Reshaping a nanobody against a Roadblock/LAMTOR2 domain protein

We start with a nanobody that sits across a helical face of a Roadblock/LAMTOR2 domain-containing protein from unclassified Deltaproteobacteria. The structures here are computed, not measured, so take every effect on binding as a prediction.

The target, possibly one domain of the protein: MFQEILQKISTHVDGVMGCMLLDHDSVPISQIFPNVDEESITMMAVEVTNLLASLKKRNALEEMGQVEEFMLTTERLTALCRIVGGEYILLLALAPNADIERGRTMLRLMSPWIEKIL

The starting nanobody: QVQLVESGGGSVQAGGSLRLSCAASGVLNSDYLLGWFRQAPGKQREFVAAIFADGTSRYYADSVKGRFTITRDNAKNTMYLQMDSLKPEDTAVYYCNAVDFDNIPDDDEYWGQGTQVTVSS

Here is the predicted structure of the unmutated complex.
């Protein structure tokens, strides 16, 4: 189910540190951490979720429509986030050498499948 | 350059059966996801069933579980949806979809044109 989808994302993008499907309260529905300490990625997921919640409170963004995706790049990783079904978060944490565009594409391709199963 | 063509739709009385086919023209690589979706008039498109390339992972929407069976025939490059015990609420246009994981980001997703299924009471 969701675990198989996350597995496909994680195996078709080089440099995946973690992949998570979260509800709007940062509670994992499914997750995978192929090569790293999951605690670090889980902590980052909470911070990304808090940032998204803060963005949703802004009236100006409400006029622009719903947030569809968000990217945060640091010296040590890139977090790619795609909003699924209006309130769920599909998060992909990538190492610095990873193919970001391939990661974005995998999230885009899998989002309709996740949305329709949720 | 893959094209998906659905067939096997039609009208049937409640309790009847239909088998849908989705034929792929062209080459899907070795790692793909195939699925069926449906859209009833005035409703959003919804998931019906899916099968991964390895053939061991099959998934069904709760509304069709136990009544519908997804299969594939790799020699014919064709996916099937066997629909038994059909109900009026199964009336919809049925679409097949393919995601080719080996072709990302170029030509990575394909949709068929759809086939109508009508179930009368």
């Amino acid at each position: 189910m969701f675990q198989e989808i996350l597995q496909k994302i994680s195996t078709h993008v080089d440099g995946v540190m973690g992949c998570m499907l979260l509800d709007h309260d940062s509670v994992p529905i499914s997750q995978i951490f192929p090569n790293v300490d999951e605690e670090s990625i889980t902590m980052m997921a909470v911070e990304v979720t808090n940032l998204l919640a803060s963005l949703k409170k802004r009236n100006a963004l409400e006029e622009m429509g719903q947030v569809e995706e968000f990217m945060l790049t640091t010296e040590r990783l890139t977090a790619l986030c795609r909003i699924v079904g209006g309130e769920y978060i599909l998060l992909l944490a990538l190492a610095p050498n990873a193919d970001i565009e391939r990661g974005r594409t995998m999230l885009r391709l899998m989002s309709p499948w996740i949305e329709k199963i949720l | 350059q893959v094209q998906l063509v659905e067939s096997g739709g039609g009208s049937v009385q409640a309790g009847g059966s239909l088998r849908l086919s989705c034929a792929a023209s062209g080459v899907l690589n070795s790692d793909y996801l195939l699925g069926w979706f449906r859209q009833a008039p005035g409703k959003q498109r919804e998931f019906v069933a899916a099968i991964f390339a390895d053939g061991t992972s099959r998934y069904y929407a709760d509304s069709v579980k136990g009544r519908f069976t997804i299969t594939r025939d790799n020699a014919k490059n064709t996916m099937y949806l066997q629909m038994d015990s059909l109900k009026p609420e199964d009336t919809a246009v049925y679409y097949c979809n393919a995601v080719d994981f080996d072709n990302i980001p170029d030509d990575d997703e394909y949709w068929g044109q759809g086939t109508q299924v009508t179930v009368s009471s």

Numbering runs sequentially along each chain, with no antibody scheme. Near the target's N-terminus, the binder's D31 in CDR1 forms a salt bridge with K8 and a hydrogen bond with H12, while F52 and Y59 in CDR2 cover M1, E4 and K8. Binder residues L33, F37, F47, A50, N97 and V99 surround the target's W113. CDR3 lays F101 and I104 against the target's stretch from R102 to M110, and its D108 pairs with the target's R108. Every swap is in the binder, and each round is compared with the running best, initially this design.

Round 1. With Y59→F + D108→N, the modelled interface deteriorates, and no reliable pose emerges. Y59 had hydrogen-bonded to the target's E4, and phenylalanine lacks the hydroxyl for that. Asparagine at 108 lacks the charge that paired with the target's R108. Either loss could matter.

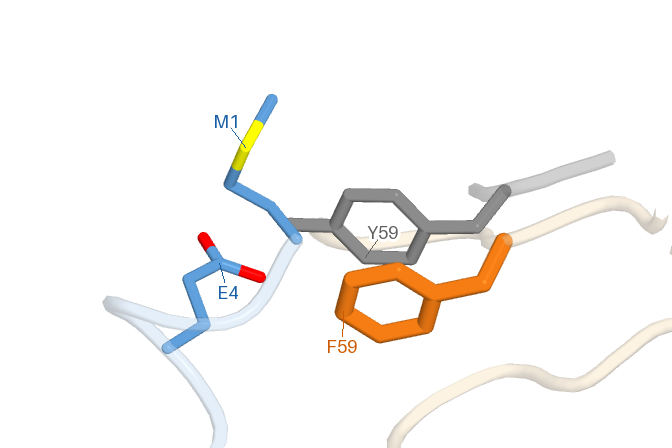
Y59→F beside target M1 and E4, with the old side chain gray, the new one orange and target residues blue. Dashes in these pictures mark polar contacts in a single prediction; the description keeps to bonds found in a majority of the models.

Round 2. D31→G + L33→F + Y59→N is less likely to bind, by the model. Glycine removes the acid that held the target's K8 and H12, phenylalanine adds bulk where L33 met W113, and asparagine gives up the CDR2 ring lying on M1 and E4. With no trustworthy pose, we cannot divide the blame.

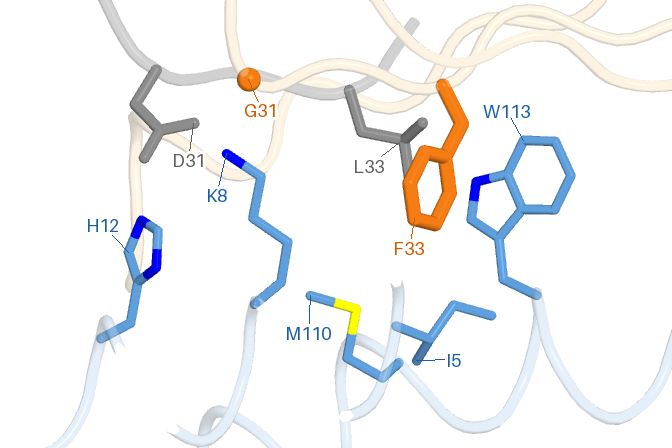
L33→F and D31→G near target I5, K8, H12, M110 and W113.

Round 3. Next comes F52→W + I104→L + P105→G, and the modelled interface deteriorates. F52 had rested on the target's E4 and K8, and I104 on its R102, T105, M106 and L109, while P105 only grazed the surface. The pose is now uncertain; a larger ring or a looser CDR3 might be responsible.

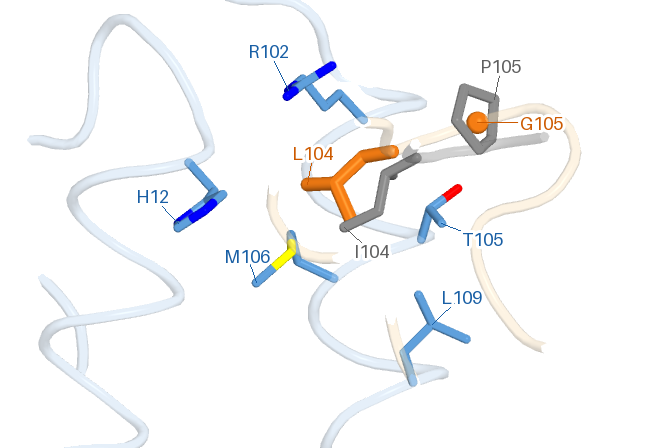
I104→L and P105→G with target H12, R102, T105, M106 and L109.

Round 4. Y59→D + F101→Y makes binding less likely, by the model, and leaves the placement unresolved. Aspartate puts a negative charge near the target's acidic E4. Tyrosine brings a hydroxyl to where F101 nestled among the target's K8, H12, M106 and M110, and burying it could be costly.

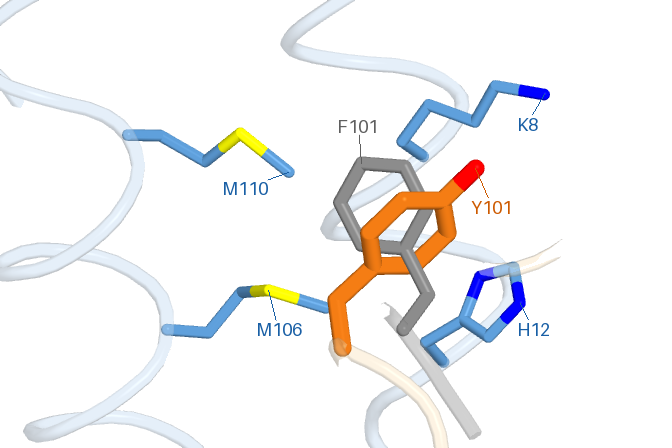
F101→Y among target K8, H12, M106 and M110.

Round 5. Under D31→N + Y59→F, the modelled interface deteriorates sharply, with no dependable pose. The shapes hardly change, but the binder loses the charge facing the target's K8 and the hydroxyl facing E4. Round 1 shared Y59→F and fell less, which hints that the charge at 31 matters more than the one at 108.

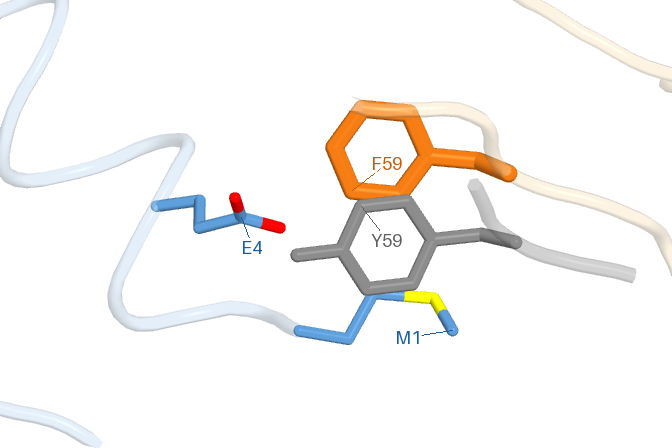
Y59→F next to target M1 and E4.

Round 6. F101→S + D102→S + D108→W is much less likely to bind, by the model. All are in CDR3. Serine cannot fill the space F101 occupied against the target's methionines, and tryptophan puts bulk where a salt bridge to R108 stood. D102 only brushed the target's H12. I suspect the missing ring, though there is no firm pose to inspect.

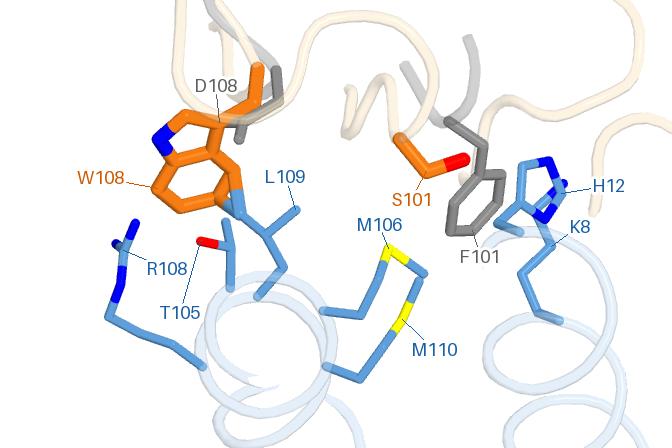
F101→S and D108→W near target K8, H12, M106, R108, L109 and M110.

Round 7. For D31→V + F52→H + D108→E, the modelled interface deteriorates badly. Valine cannot pair with the target's K8, and histidine offers E4 and K8 a smaller, more polar ring. Glutamate keeps the charge facing the target's R108, with a longer reach, yet the model finds no convincing placement.

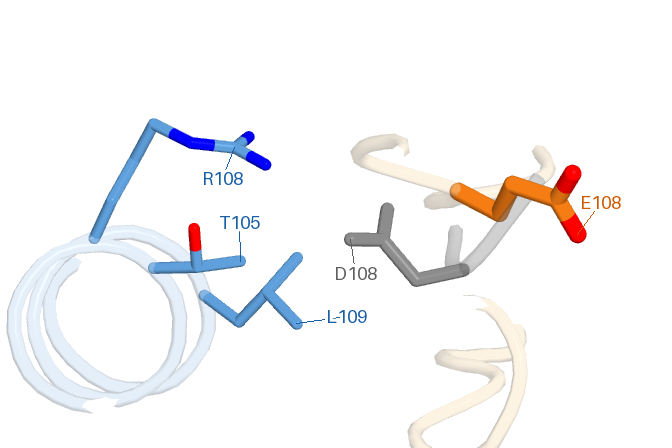
D108→E near target T105, R108 and L109, with the variant laid onto the earlier design's pose.

Round 8. G35→K + D108→L leaves the design far less likely to bind, by the model. G35 in CDR1 lay just within reach of the target's W113, so a long, charged lysine may crowd that ring. Leucine gives up the salt bridge to the target's R108. No clear pose remains to test either explanation.

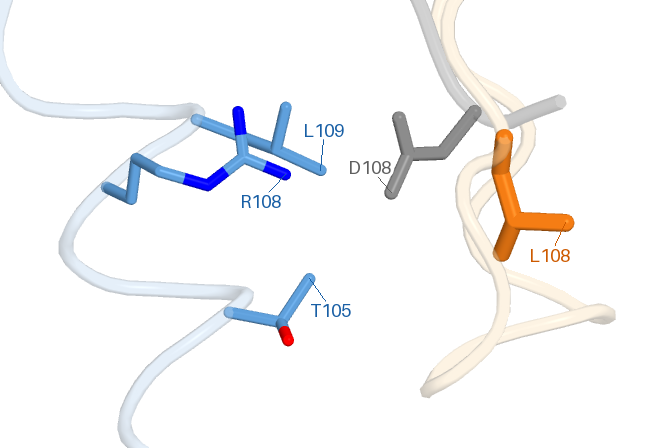
D108→L beside target T105, R108 and L109.

Round 9. The modelled interface deteriorates with G35→V + F52→Y + N97→W + D102→T. Positions 35 and 97 both bordered the target's W113 and both grow, so crowding is plausible. The other swaps add a hydroxyl near the target's E4 and K8 and remove a charge near H12. The pose is again in doubt.

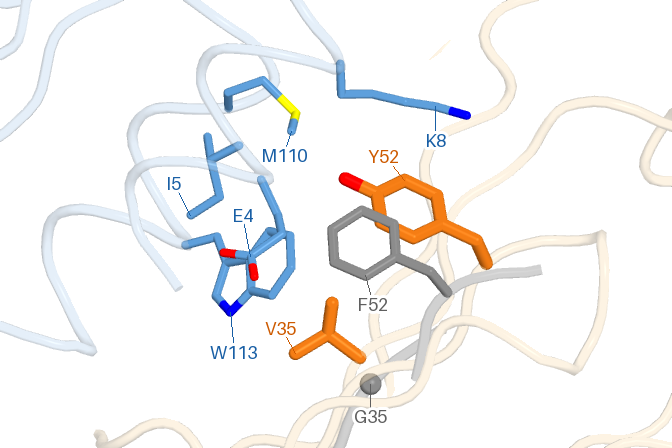
F52→Y and G35→V with target E4, I5, K8, M110 and W113.

Round 10. F101→M + D108→N is less likely to bind, by the model, and has no settled pose. Methionine is still hydrophobic, but a flexible chain may fit the target's H12, M106 and M110 less well than a flat ring. The bridge to the target's R108 also goes, so neither effect is isolated.

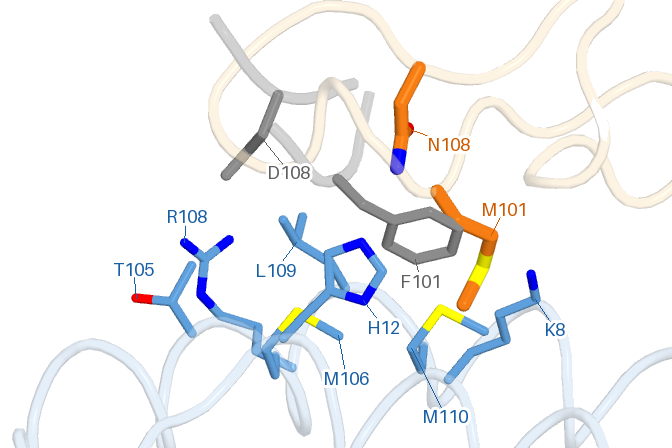
F101→M and D108→N near target K8, H12, M106, R108, L109 and M110.

Round 11. With V99→F + D108→G, the modelled interface improves. F99 keeps valine's contacts with the target's M110 and W113 and reaches L109 too, plausibly filling that hydrophobic patch better. G108 makes no lasting contact, so the bridge to the target's R108 is dispensable here. Elsewhere, the binder's E109 gains a salt bridge to K116, F52 reaches I5, and D102 hydrogen-bonds to H12, while framework R45 lets go of K116, and F47 of both W113 and K116. Both swaps enter the running best.

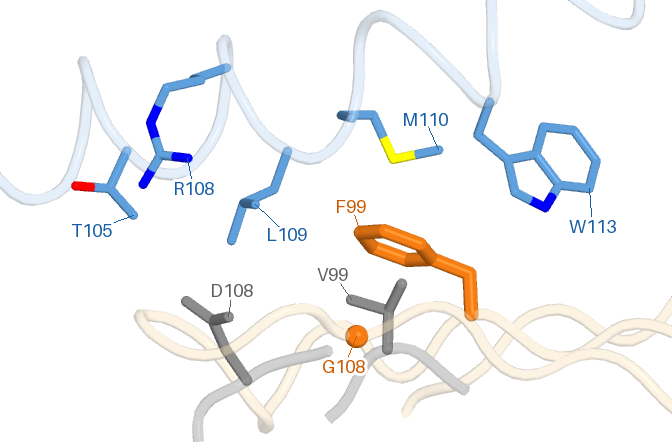
V99→F and D108→G with target T105, R108, L109, M110 and W113.

Round 12. After L28→T + T56→S + D106→P, the modelled interface deteriorates. These sites, one in each CDR, have at most glancing contact with the target before or after. The binder's D54 gains a salt bridge to K8 and N97 settles against W113, while F47 and F52 leave M1. The contacts offer no clear explanation.

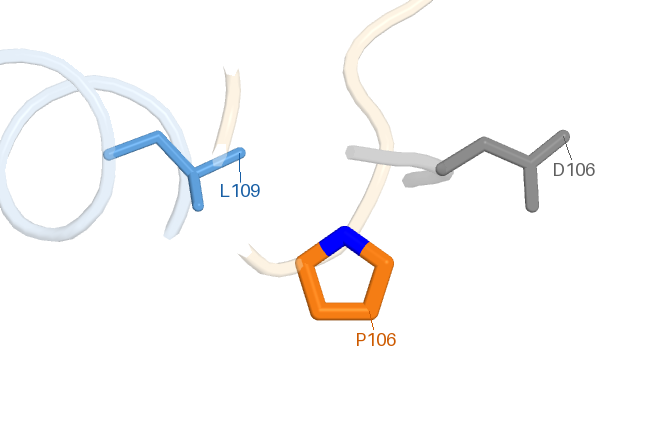
D106→P beside target L109, with the old binder laid onto the new pose.

Round 13. D31→N + L33→P + Y59→M + N97→K is far less likely to bind, by the model. The swaps disturb the salt bridge to the target's K8, the packing on I5 and W113, the cover over M1 and E4, and the hydrogen bond to W113, respectively. Proline may also distort CDR1. No credible pose survives.

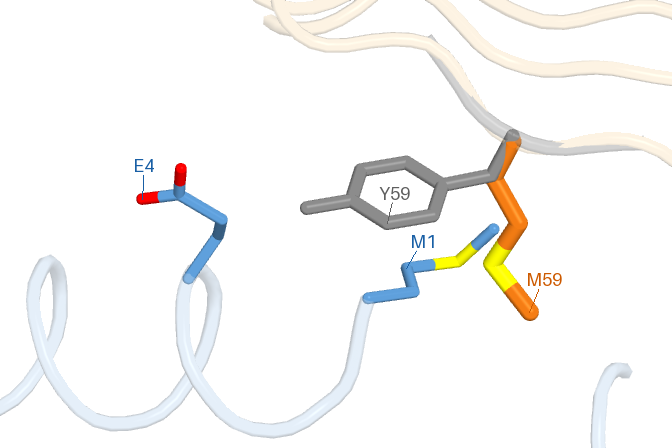
Y59→M near target M1 and E4, with the variant laid onto the earlier design's pose.

Round 14. F52→W + P105→G lowers the chance of binding, by the model. Tryptophan stays on the target's E4, I5 and K8 and adds a hydrogen bond to E4, but loses M1. Glycine drops proline's faint touch on the target's T105 and L109. So an added hydrogen bond need not bring a better prediction.

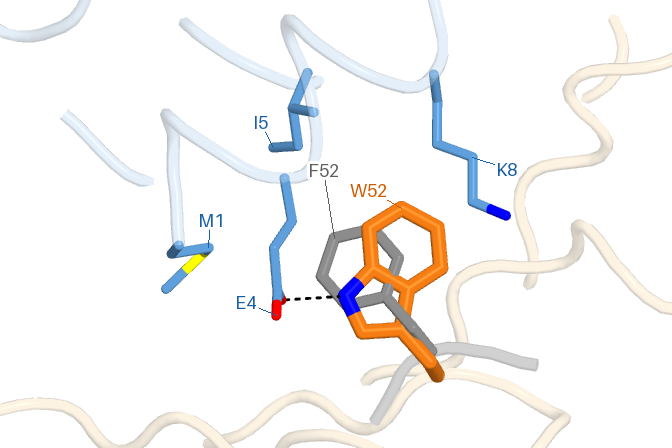
F52→W against target M1, E4, I5 and K8.

Round 15. With D31→L + D106→N, the modelled interface deteriorates steeply and the pose becomes unreliable. D106 only skimmed the target's L109, whereas D31 lay against H12 and paired with K8. Leucine cannot answer that lysine's charge, making it the likelier cause, in line with every other swap at 31.

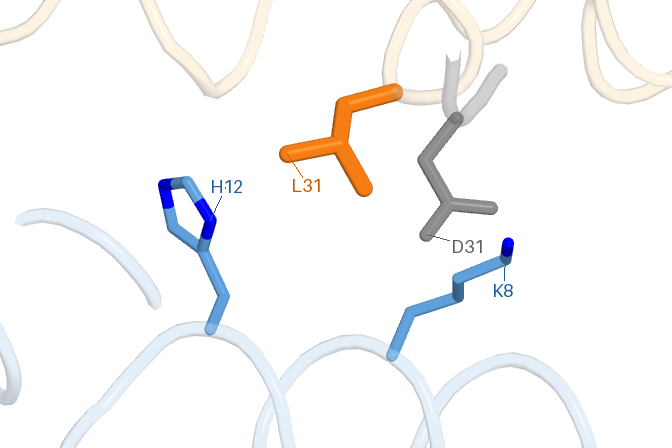
D31→L facing target K8 and H12.

Round 16. N29→F + F99→L + P105→D is much less likely to bind, by the model. N29 in CDR1 had no stable contact, and P105 had little. Leucine removes the ring spanning the target's L109, M110 and W113. But valine supported a pose there at the start and this variant has none we can trust, so the other swaps may contribute.

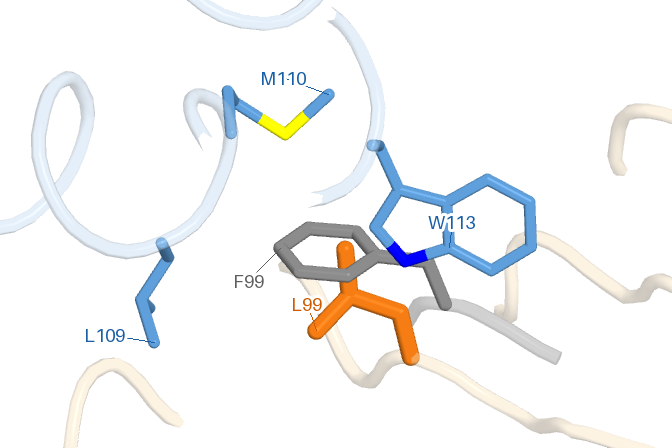
F99→L over target L109, M110 and W113.

Round 17. Given D102→R + I104→L + P105→G, the modelled interface improves. The binder's new R102 trades aspartate's hydrogen bond to H12 for a backbone-mediated one with the target's own R102. L104 keeps isoleucine's contacts with the target's T105, M106 and L109, and G105 grazes L109. Elsewhere, the binder's S30 and D54 engage K8 and Y59 bonds to M1's backbone, though D31 stops packing on K8 and F52 on M1. All these swaps are carried forward. Rounds 3 and 14 also had P105→G, so their shared F52→W now looks the likelier liability.

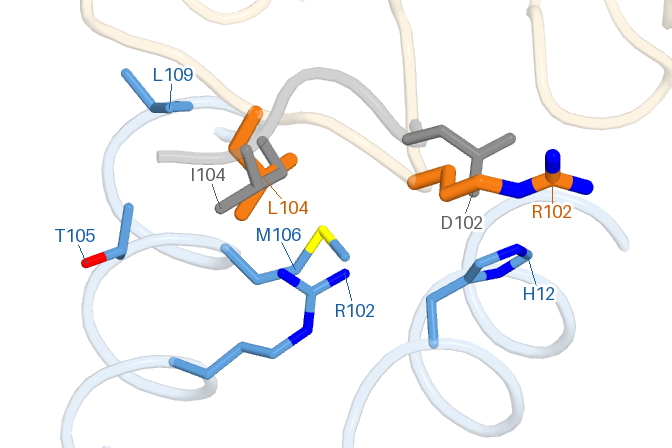
I104→L and D102→R with target H12, R102, T105, M106 and L109.

Round 18. L28→T + D54→S + T56→S + D106→P is more likely to bind, by the model, and becomes the running best. In CDR2, S54 replaces a salt bridge to the target's K8 with a hydrogen bond; the other sites remain peripheral. D31 packs on K8 again, F52 regains M1, and F99 shifts from W113 toward M106, while the backbone bonds involving S30 and Y59 disappear. Perhaps K8 needs no acid beyond D31. But both D54→S and the background differ from round 12, so serine cannot take sole credit.

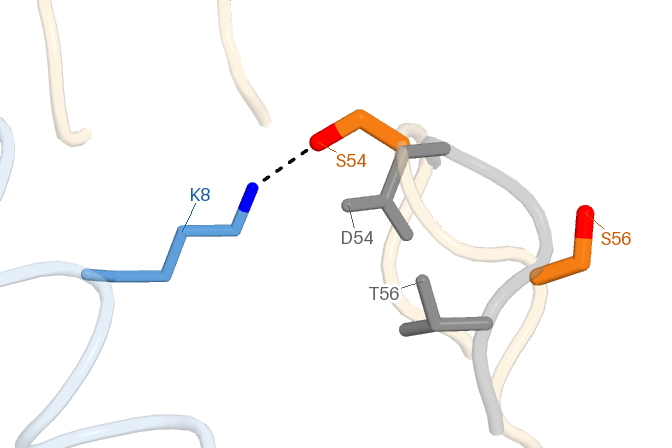
D54→S and T56→S near target K8.

Round 19. Under F52→S + F99→D + G108→Y, the modelled interface deteriorates severely, leaving no believable pose. Serine strips the ring from the target's M1, E4, I5 and K8. Aspartate puts a charge against its hydrophobic M106, L109 and M110, and tyrosine adds bulk beside L109. Any of these could do harm.

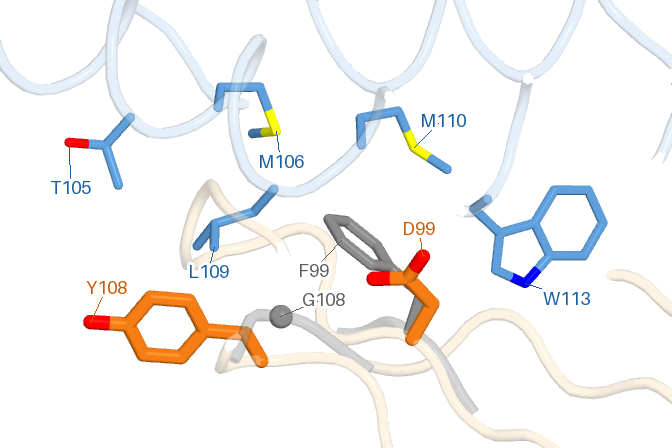
F99→D and G108→Y near target T105, M106, L109, M110 and W113, with the variant laid onto the earlier design's pose.

The overall best is the design from round 18, which also carries the swaps of rounds 11 and 17. It has a confidently modelled interface and is far more likely to bind than the start, by the model.

Its sequence: QVQLVESGGGSVQAGGSLRLSCAASGVTNSDYLLGWFRQAPGKQREFVAAIFASGSSRYYADSVKGRFTITRDNAKNTMYLQMDSLKPEDTAVYYCNAFDFRNLGPDGEYWGQGTQVTVSS

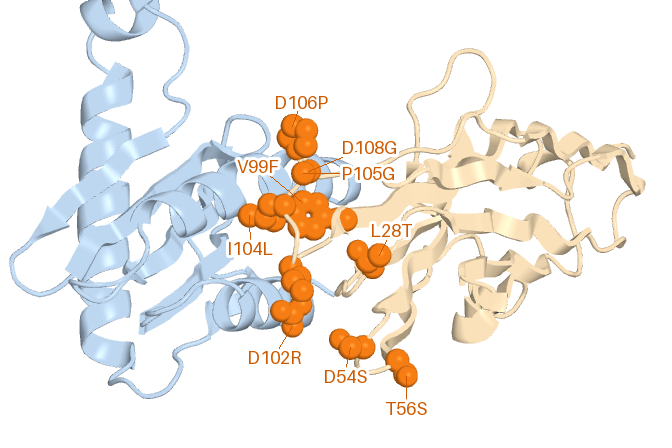
The final complex, with the target pale blue, the binder pale orange and side chains that differ from the start as orange spheres.

So what does this target want? Swaps always came in groups, so these preferences are inferences. At the target's N-terminal helix, the predictions favor an acid at binder position 31 for K8 and H12, phenylalanine at 52 across M1, E4, I5 and K8, and tyrosine at 59 for a hydrogen bond to E4. A small polar side chain at 54 suffices beside K8.

Over the target's M106, L109 and M110, they favor hydrophobic CDR3 side chains: phenylalanine at 99 and 101, and leucine or isoleucine at 104. The best design pairs these with arginine at 102 and glycine at 105 and 108. Its L33, F37 and N97 hold the target's W113, and its E109 pairs with K116, while a bridge to the target's R108 appears optional.

The predictions argue against removing the charge at binder position 31, replacing the rings at 52, 59 or 101, putting a charge at 99, or adding bulk at 33, 35 and 97 around the target's W113.